Designing a nanobody against the nitroreductase YdjA

The target is YdjA, an NAD(P)H nitroreductase from Flavobacteriales.

Target sequence: MSKATILKEIIEERRSIFPKDYTDKEIPQEVLEEILHAATLAPNHKRTKPWRFKIFKGEEKAKLAAEMQAIYKATQPEQLFLEKKYNDIGFKINKADVVVSIIVNFSGMVPEWEEIAATSMAVQNMYLTCTANNIGCYWSSPKIVDHLKDSLTIEENQKCLGLFYLGSLS

Its site combines a helical stretch, including Glu33, Leu36, His37 and Thr40, with a strand running from Trp51 to Ile55 and nearby residues such as Lys49, Ile103 and Leu152. The binder is a nanobody with three recognition loops, CDR1 to CDR3.

Starting nanobody: QVQLVETGGGLVQPGGSLRLSCTASGFTVEHFDMTWYRQAPGKQRELVAVIYAFGPFKNYTDSVRGRFTISRDNTKNMVYLQMNSLKPEDTAVYYCNVQAYNSWGQGTQVTVSS

A model of the two together, with the target as the first chain:
């Protein structure tokens, strides 16, 4: 099968697949590193390499879930609080085998929109590599991520663009 | 847990040599670009050298080209910076970094003084 045919199939198959559809099988470390390395191959103006990732697994993932649930509870007016949404935040994170924070680093060398674009192209490479490896994934950017203080250390010149959820499909 | 630990800094006379080591854990150094940075007191952190994932390709900032050599030992999961012909202006804290993981070591002090 030609590279062009294989690439076309992967692009056509790429979907956001939500954590409820992930299995409990662990993603091998080598596959996770393949996915992240693919992200680092995205085009980026003046080679600023604006993407930054933090990996959440096991205990680190559980702490992330707890922090996000606490932020939701603390920031929602009582009358707008939805217990289903609160539980769903915890469910998605805990169900995913791996959660990756997507962070953009603003270098000052190019306009910020270019570095957001490059980081988004890096995430698209992650989607395609996940698809090729039968790994379910999706990118979520809830407002809650802007308040993560315990799970993320965000520098002044950085911004979290959301969380990338990963889980094996078979 | 991604961790980087630098060792090998110290006091050396001008013209001397030091070899810095970076021990990585939680990821495979071969799979990601690995970078040395340095920061002198009161200055911004500056790039020193990079070794690219999977290949033999390397790059250096102009002020160290020809004097410093970055290298990688994939079997030990380590990165090195060989620093030769050291000058007082090389005095700084040196940091190992993997940008993809937004991860830095704590740094090792290099002081070049008579």
């Amino acid at each position: 099968m030609s590279k062009a045919t294989i690439l076309k199939e992967i692009i056509e198959e790429r979907r956001s697949i939500f954590p409820k559809d992930y299995t409990d099988k662990e993603i091998p470390q080598e596959v996770l590193e393949e996915i992240l390395h693919a992200a680092t191959l995205a085009p980026n103006h003046k080679r600023t390499k604006p993407w930054r990732f933090k990996i959440f697994k096991g205990e680190e993932k559980a702490k992330l879930a707890a922090e996000m649930q606490a932020i939701y509870k603390a920031t929602q007016p009582e009358q707008l609080f939805l217990e289903k949404k609160y539980n769903d935040i915890g469910f998605k994170i805990n169900k995913a085998d791996v959660v990756v924070s997507i962070i953009v680093n603003f270098s000052g060398m190019v306009p910020e929109w270019e570095e957001i674009a490059a980081t988004s192209m890096a995430v698209q490479n992650m989607y395609l590599t996940c698809t090729a490896n039968n790994i379910g994934c999706y990118w979520s950017s809830p407002k809650i991520v802007d308040h993560l203080k315990d799970s993320l250390t965000i520098e002044e010149n950085q911004k979290c663009l959301g969380l990338f959820y990963l889980g094996s499909l078979s | 847990q991604v961790q980087l630990v630098e060792t090998g800094g110290g006091l050396v006379q001008p013209g001397g040599s030091l070899r810095l080591s970076c021990t990585a854990s939680g990821f495979t150094v071969e799979h990601f670009d690995m970078t040395w940075y340095r920061q002198a007191p009161g200055k911004q952190r500056e790039l020193v050298a990079v070794i690219y994932a999977f290949g033999p390709f390397k790059n250096y900032t102009d002020s160290v080209r020809g004097r410093f050599t970055i290298s990688r030992d994939n079997t030990k999961n380590m990165v090195y910076l060989q620093m030769n012909s050291l000058k007082p202006e090389d005095t700084a804290v040196y940091y190992c970094n993997v940008q993809a993981y937004n991860s830095w070591g704590q740094g090792t002090q290099v002081t070049v003084s008579s």

Residues are numbered sequentially along each chain, not by an antibody scheme. All structures and outcomes here are computed predictions, untested by experiment. Every mutation is in the nanobody, and each variant is built on and compared with the baseline, the best design up to that point.

1. In CDR1, His31 hydrogen-bonds to target Glu33, while Tyr101 in CDR3 rests against target Leu36 and Ile55. Good or bad for binding: H31R with Y101L? Good, by prediction, and this variant becomes the baseline. Arg31 forms salt bridges with target Glu30 and Glu33 and a backbone hydrogen bond to His37. Leu101 only grazes its neighbors, and binder Gly26 gains a backbone hydrogen bond to target Gln29. A positive charge plausibly suits this acidic helix, though neither mutation is tested alone.

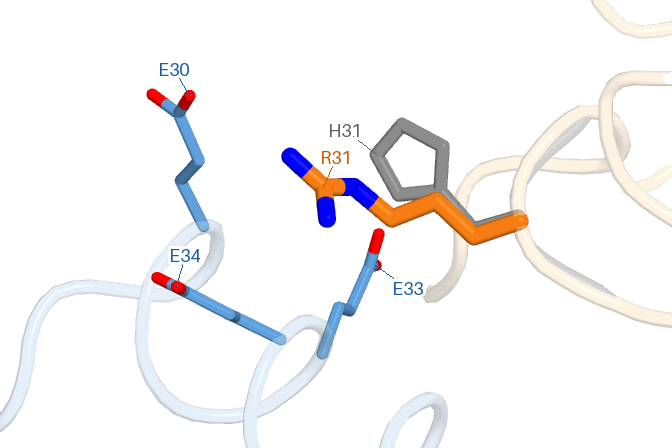
H31R beside target Glu30, Glu33 and Glu34, with the old side chain gray, the new one orange and target residues blue. Here and below, any dashes link polar atoms that lie close in one sampled model; the discussion ignores those that don't recur across predictions.

2. Gly26 now bonds to target Gln29, and Arg31 pairs with two target glutamates. Would you expect G26I with R31L to help this binder engage the target? No, it should hinder engagement severely. The model finds no convincing placement for the nanobody. Leucine cannot form salt bridges, and branched isoleucine may strain the loop, so either could be responsible.

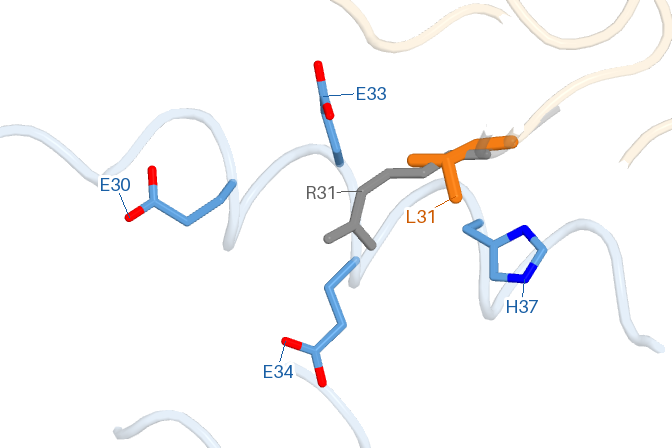
R31L with target Glu30, Glu33, Glu34 and His37.

3. Arg31 reaches both Glu30 and Glu33 on the target helix. Does R31K compromise recognition of the target? No, predicted recognition is essentially unaffected, and the baseline stays. Lysine keeps the salt bridge to Glu33 and the backbone bond to His37 but loses Glu30, suggesting that one charge pair is enough here.

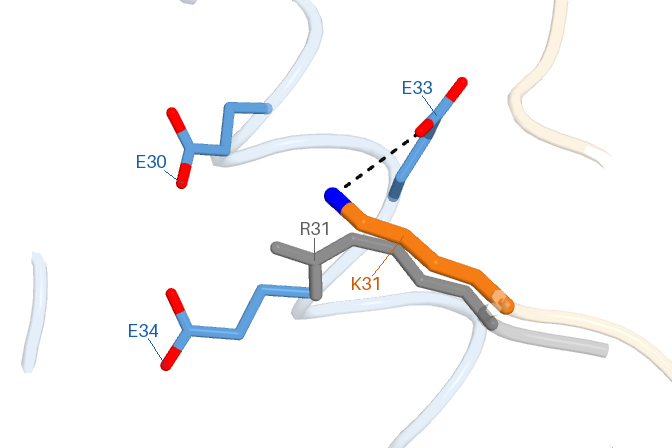
R31K with target Glu30, Glu33 and Glu34.

4. Tyr52 in CDR2 only brushes target Lys49. Good or bad for binding: Y52F? Neither, according to the model, so the tyrosine stays. Phenylalanine makes the same faint contact, and the hydroxyl appears to contribute little in this baseline.

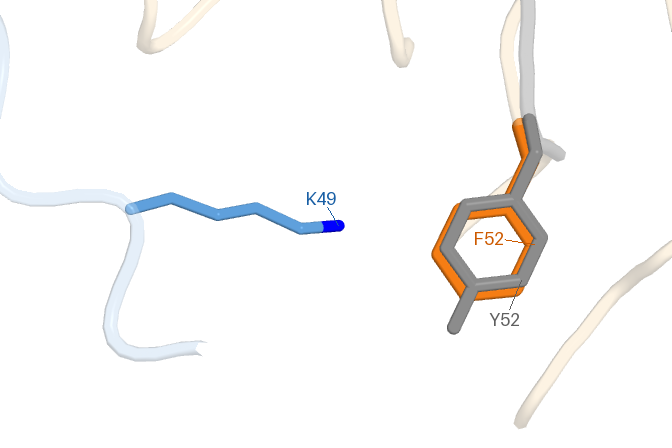
Y52F near target Lys49.

5. Phe27 lies loosely beside target Gln29 and Glu33, while Ala100 shares a backbone hydrogen bond with target Phe53. Would you expect F27R with A100M to help engagement? No, it should be a major hindrance. No reliable complex emerges. Methionine may be too long for a spot so close to the target strand, or arginine may sit poorly in place of a hydrophobic ring.

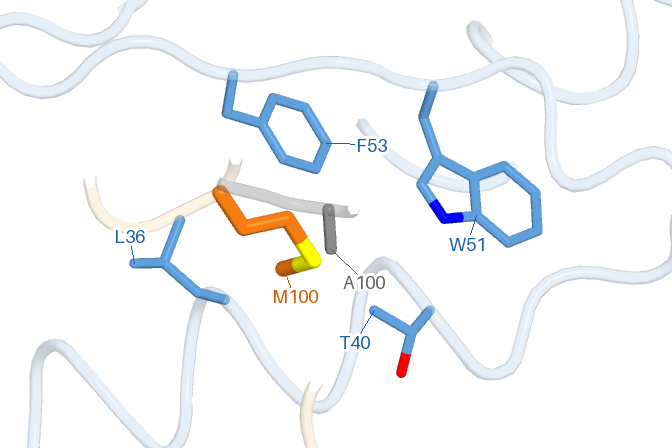
A100M with target Leu36, Thr40, Trp51 and Phe53.

6. Phe54 in CDR2 leans on target His37, and Gln99 in CDR3 lies against target Arg52. Does F54W with Q99R compromise recognition? Yes, predicted recognition suffers badly, and the nanobody's position becomes uncertain. One mutation adds bulk and the other brings like charges together, but this pair cannot show whether either is harmful alone.

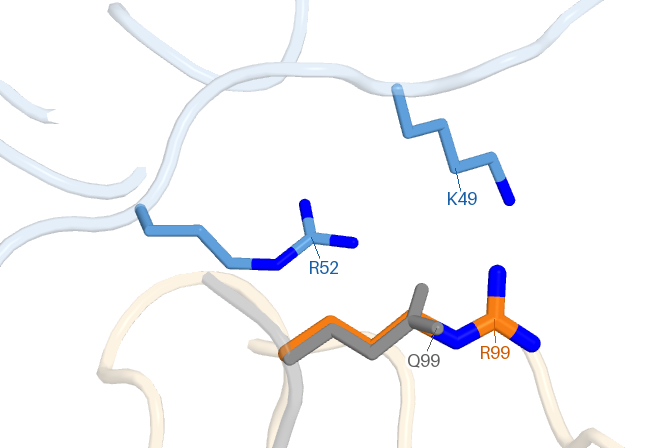
Q99R, overlaid on the baseline's pose, with target Lys49 and Arg52.

7. Thr28 hydrogen-bonds to target Glu33 through both backbone and side chain, and Asn102 contacts target Arg52. Good or bad for binding: T28I with N102D? Very bad, the model predicts, and it settles on no trustworthy arrangement. Isoleucine removes a hydroxyl, while aspartate may be costly to bury near target Phe53 and Ile103 despite the neighboring arginine. Their effects cannot be separated.

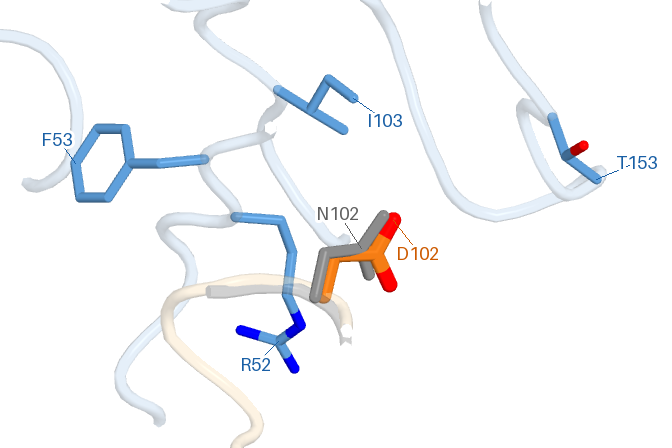
N102D with target Arg52, Phe53, Ile103 and Thr153.

8. Ala100 holds target Phe53 through its backbone. Would you expect A100V to help engagement? No, modelled engagement seems unaffected, and alanine is retained. Valine preserves that bond and adds contact with target Thr40 and Phe53, but binder Arg31 loses its backbone bond to His37. The gain and loss may cancel.

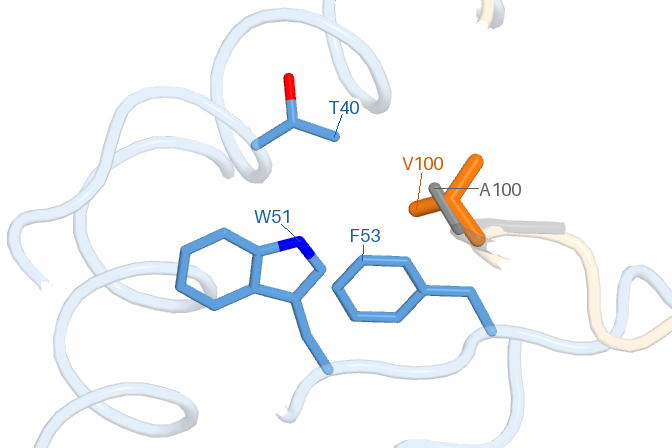
A100V with target Thr40, Trp51 and Phe53.

9. Gln99 rests on target Arg52, and Leu101 sits lightly among target Leu36, Phe53 and Ile55. Does Q99E with L101R compromise recognition? Yes, it is predicted to do so severely, leaving no dependable binding geometry. Glutamate looks compatible with Arg52, so arginine in hydrophobic surroundings is the likelier cause, although that is unproven.

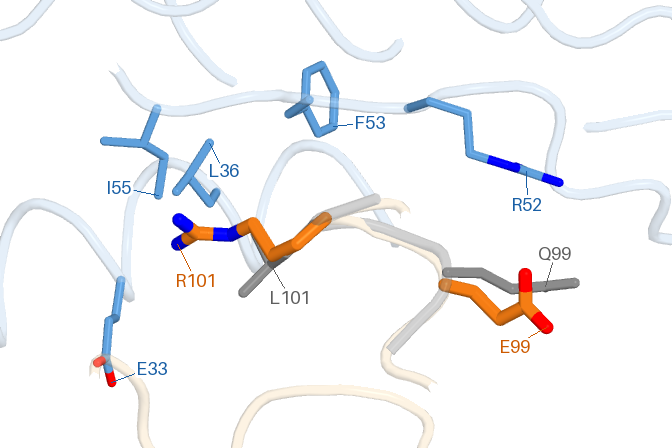
Q99E and L101R, overlaid on the baseline's pose, with target Glu33, Leu36, Arg52, Phe53 and Ile55.

10. Asn102 has target Arg52 as its only steady partner. Good or bad for binding: N102F? Good, in the prediction, and the mutation joins the baseline. The ring keeps Arg52 and reaches target Lys54, Ile103, Leu152 and Ile154, while binder Leu101 settles against Leu36. Phenylalanine apparently fills a pocket of hydrophobic residues and long basic side chains that asparagine left largely unused.

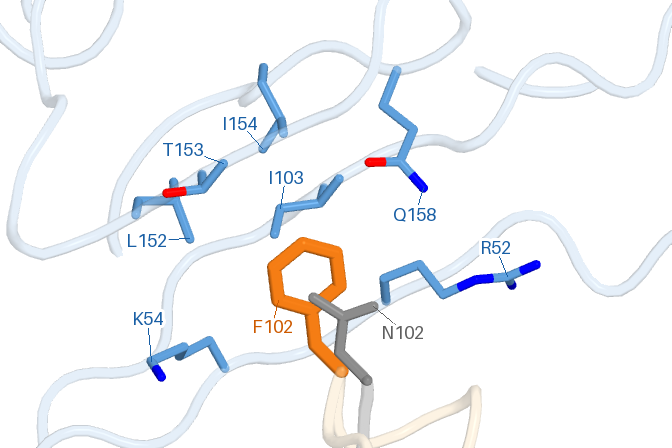
N102F with target Arg52, Lys54, Ile103, Leu152, Thr153, Ile154 and Gln158.

11. Tyr52 still skims target Lys49, and Ala100 still bonds to target Phe53. Would you expect Y52F and A100V together to help this baseline? No, they should hinder engagement, though each was neutral earlier. Phe52 remains peripheral, Val100 contacts target Thr40, Trp51 and Phe53, and binder Phe32 gains contact with Glu33. However, Arg31 loses its backbone bond to His37 and Leu101 loosens from Leu36. With Phe102 in place, the loop may have less room to adjust.

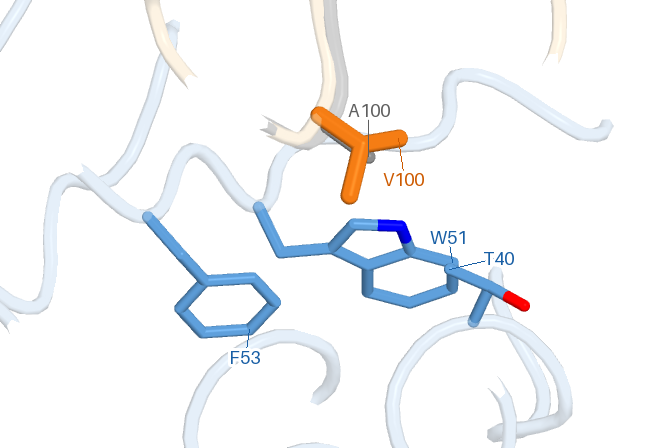
A100V with target Thr40, Trp51 and Phe53.

12. Phe32 in CDR1 nestles against Leu36, His37 and Thr40 of the target helix. Does F32R compromise recognition? Yes, the computed loss is large, with no credible docking left. This single mutation suggests that, despite the glutamates nearby, this part of the helix needs an uncharged ring rather than a flexible cation.

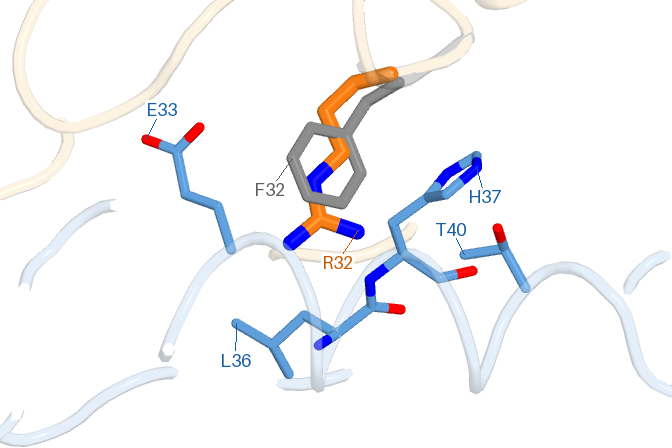
F32R, overlaid on the baseline's pose, with target Glu33, Leu36, His37 and Thr40.

13. Ala100 keeps a small side chain beside its backbone bond to target Phe53. Good or bad for binding: A100Y? Very bad, by prediction. Tyrosine retains the bond, touches target Thr40, Lys49 and Trp51, and hydrogen-bonds to Lys49, while binder Leu101 loosens from Leu36. The contacts alone do not explain so large a drop; the ring may crowd the interface.

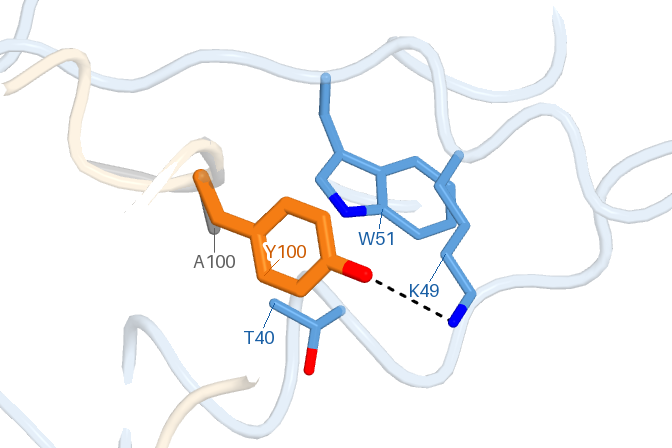
A100Y with target Thr40, Lys49 and Trp51.

14. Phe27 grazes target Gln29 and Glu33, and binder Asp33 forms a salt bridge with target Lys49. Would you expect F27V with D33E to help engagement? No, predicted engagement is about the same, so neither is kept. The new glutamate preserves the bridge and lies against Lys49, while valine only skims the helix. Binder Gln1 and Phe32 pick up contacts with target Glu60 and Glu33, respectively. Either acid seems able to serve the lysine.

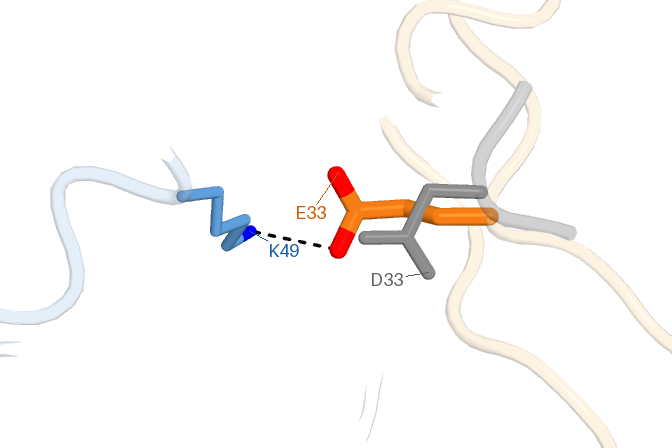
D33E beside target Lys49.

15. Phe27 makes only light contact with the target helix, and Phe54 rests on target His37. Does F27W with F54E compromise recognition? No, predicted recognition improves, and both enter the baseline. Trp27 spreads across target Leu32, Glu33, Leu36 and Ile55, while Glu54 has no consistent partner. Binder Arg31 shifts from target Glu33 to Glu34 and lies against His37, and Thr28 loses its side-chain bond to Glu33. The larger ring covering a hydrophobic patch probably helps, but F54E could contribute too.

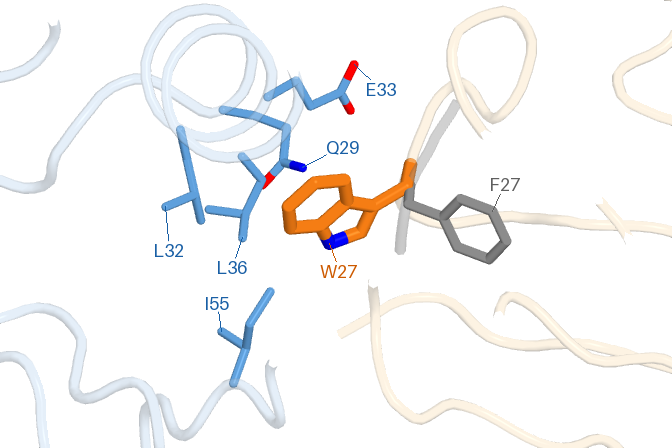
F27W with target Gln29, Leu32, Glu33, Leu36 and Ile55.

16. Phe57 in CDR2 has no lasting target contact, and Gln99 lies against target Arg52. Good or bad for binding: F57K with Q99R? Neither, the model predicts, and the baseline stands. Lys57 approaches target Arg47, and Arg99 rests against Arg52. Solvent exposure may soften both repulsions. Arg99 is therefore tolerated here, which casts doubt on it as the sole cause of the loss in variant 6.

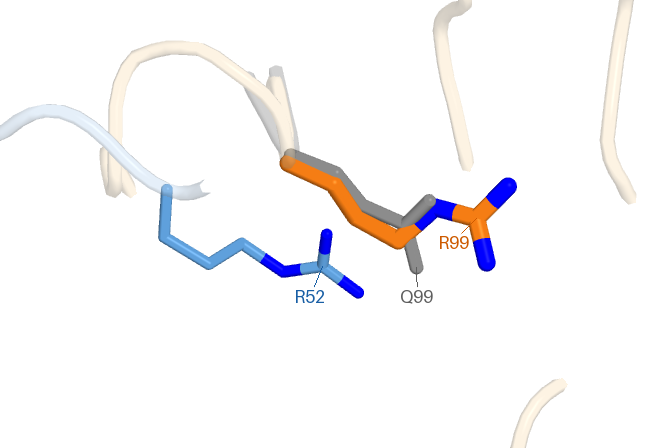
Q99R beside target Arg52.

17. Gly26 makes a backbone bond to target Gln29, and Phe32 covers target Leu36, His37 and Thr40. Would you expect G26Q with F32Y to help engagement? No, modelled engagement seems unchanged, and neither is adopted. Gln26 keeps the bond, which needs no particular side chain. Tyr32 retains close contact only with Thr40, while binder Asp33 moves against Lys49. Preserving the ring may be what makes tyrosine acceptable.

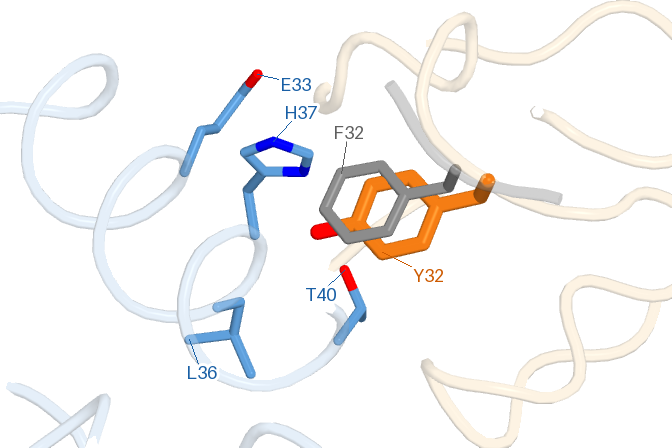
F32Y with target Glu33, Leu36, His37 and Thr40.

18. Trp27 covers target Leu32, Glu33, Leu36 and Ile55, and Gln99 contacts target Arg52. Does W27M with Q99Y compromise recognition? Yes, predicted recognition declines. Met27 merely brushes Glu33, although Tyr99 touches both Lys49 and Arg52. Binder Thr28 regains its side-chain bond to Glu33, and Arg31 trades target Glu34 for Glu30. Losing tryptophan's broad contact is the likeliest cause, though it is not isolated.

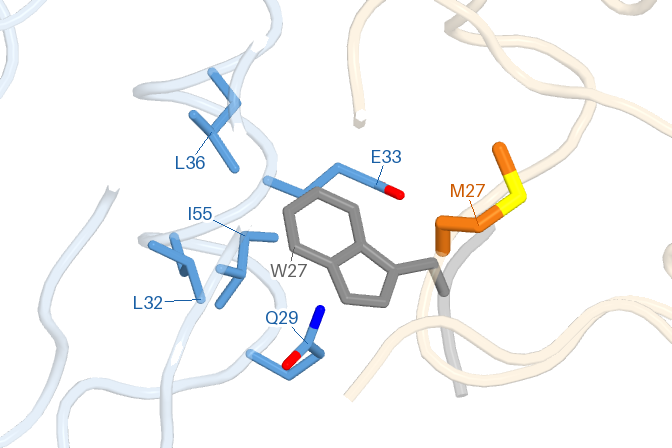
W27M with target Gln29, Leu32, Glu33, Leu36 and Ile55.

The best design overall is variant 15, carrying F27W, H31R, F54E, Y101L and N102F. It is predicted to bind far better than the starting nanobody, and its modelled interface is well defined.

Final nanobody: QVQLVETGGGLVQPGGSLRLSCTASGWTVERFDMTWYRQAPGKQRELVAVIYAEGPFKNYTDSVRGRFTISRDNTKNMVYLQMNSLKPEDTAVYYCNVQALFSWGQGTQVTVSS

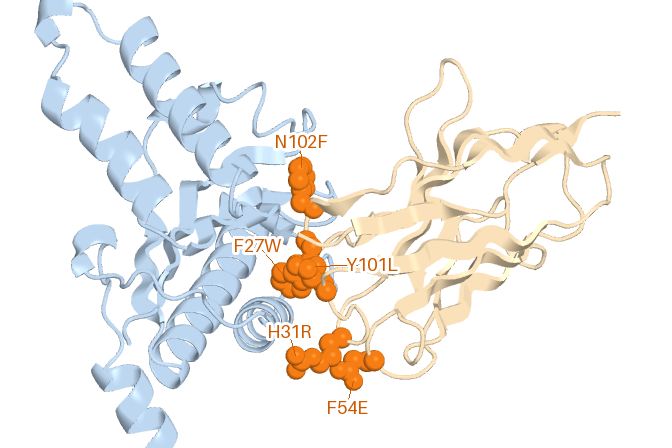
The final complex, with the target pale blue, the binder pale orange and side chains that differ from the start as orange spheres.

The predictions favor an interface carried by CDR1 and CDR3, with aromatic side chains at three binder positions. Phe102 fills the pocket around target Ile103, Leu152 and Ile154, the one gain traced to a single mutation. Trp27 covers target Leu32, Leu36 and Ile55, and Phe32, for which tyrosine appears acceptable, lies along the helix. Leu101 adds hydrophobic contact with target Leu36.

Around these, the favored design has a positive residue at binder position 31 facing the helix glutamates and an acid at position 33 facing target Lys49. Position 100 is best kept small, with its backbone bonded to target Phe53, while the backbones of positions 26 and 28 hold the helix.

The clearest things to avoid are arginine at position 32 and a bulky ring at 100. Charges at 27, 101 and 102 are also suspect, though each was tried only alongside another mutation. Extra contacts alone do not ensure better predicted binding, and mutations that are neutral in one baseline need checking again when combined in another.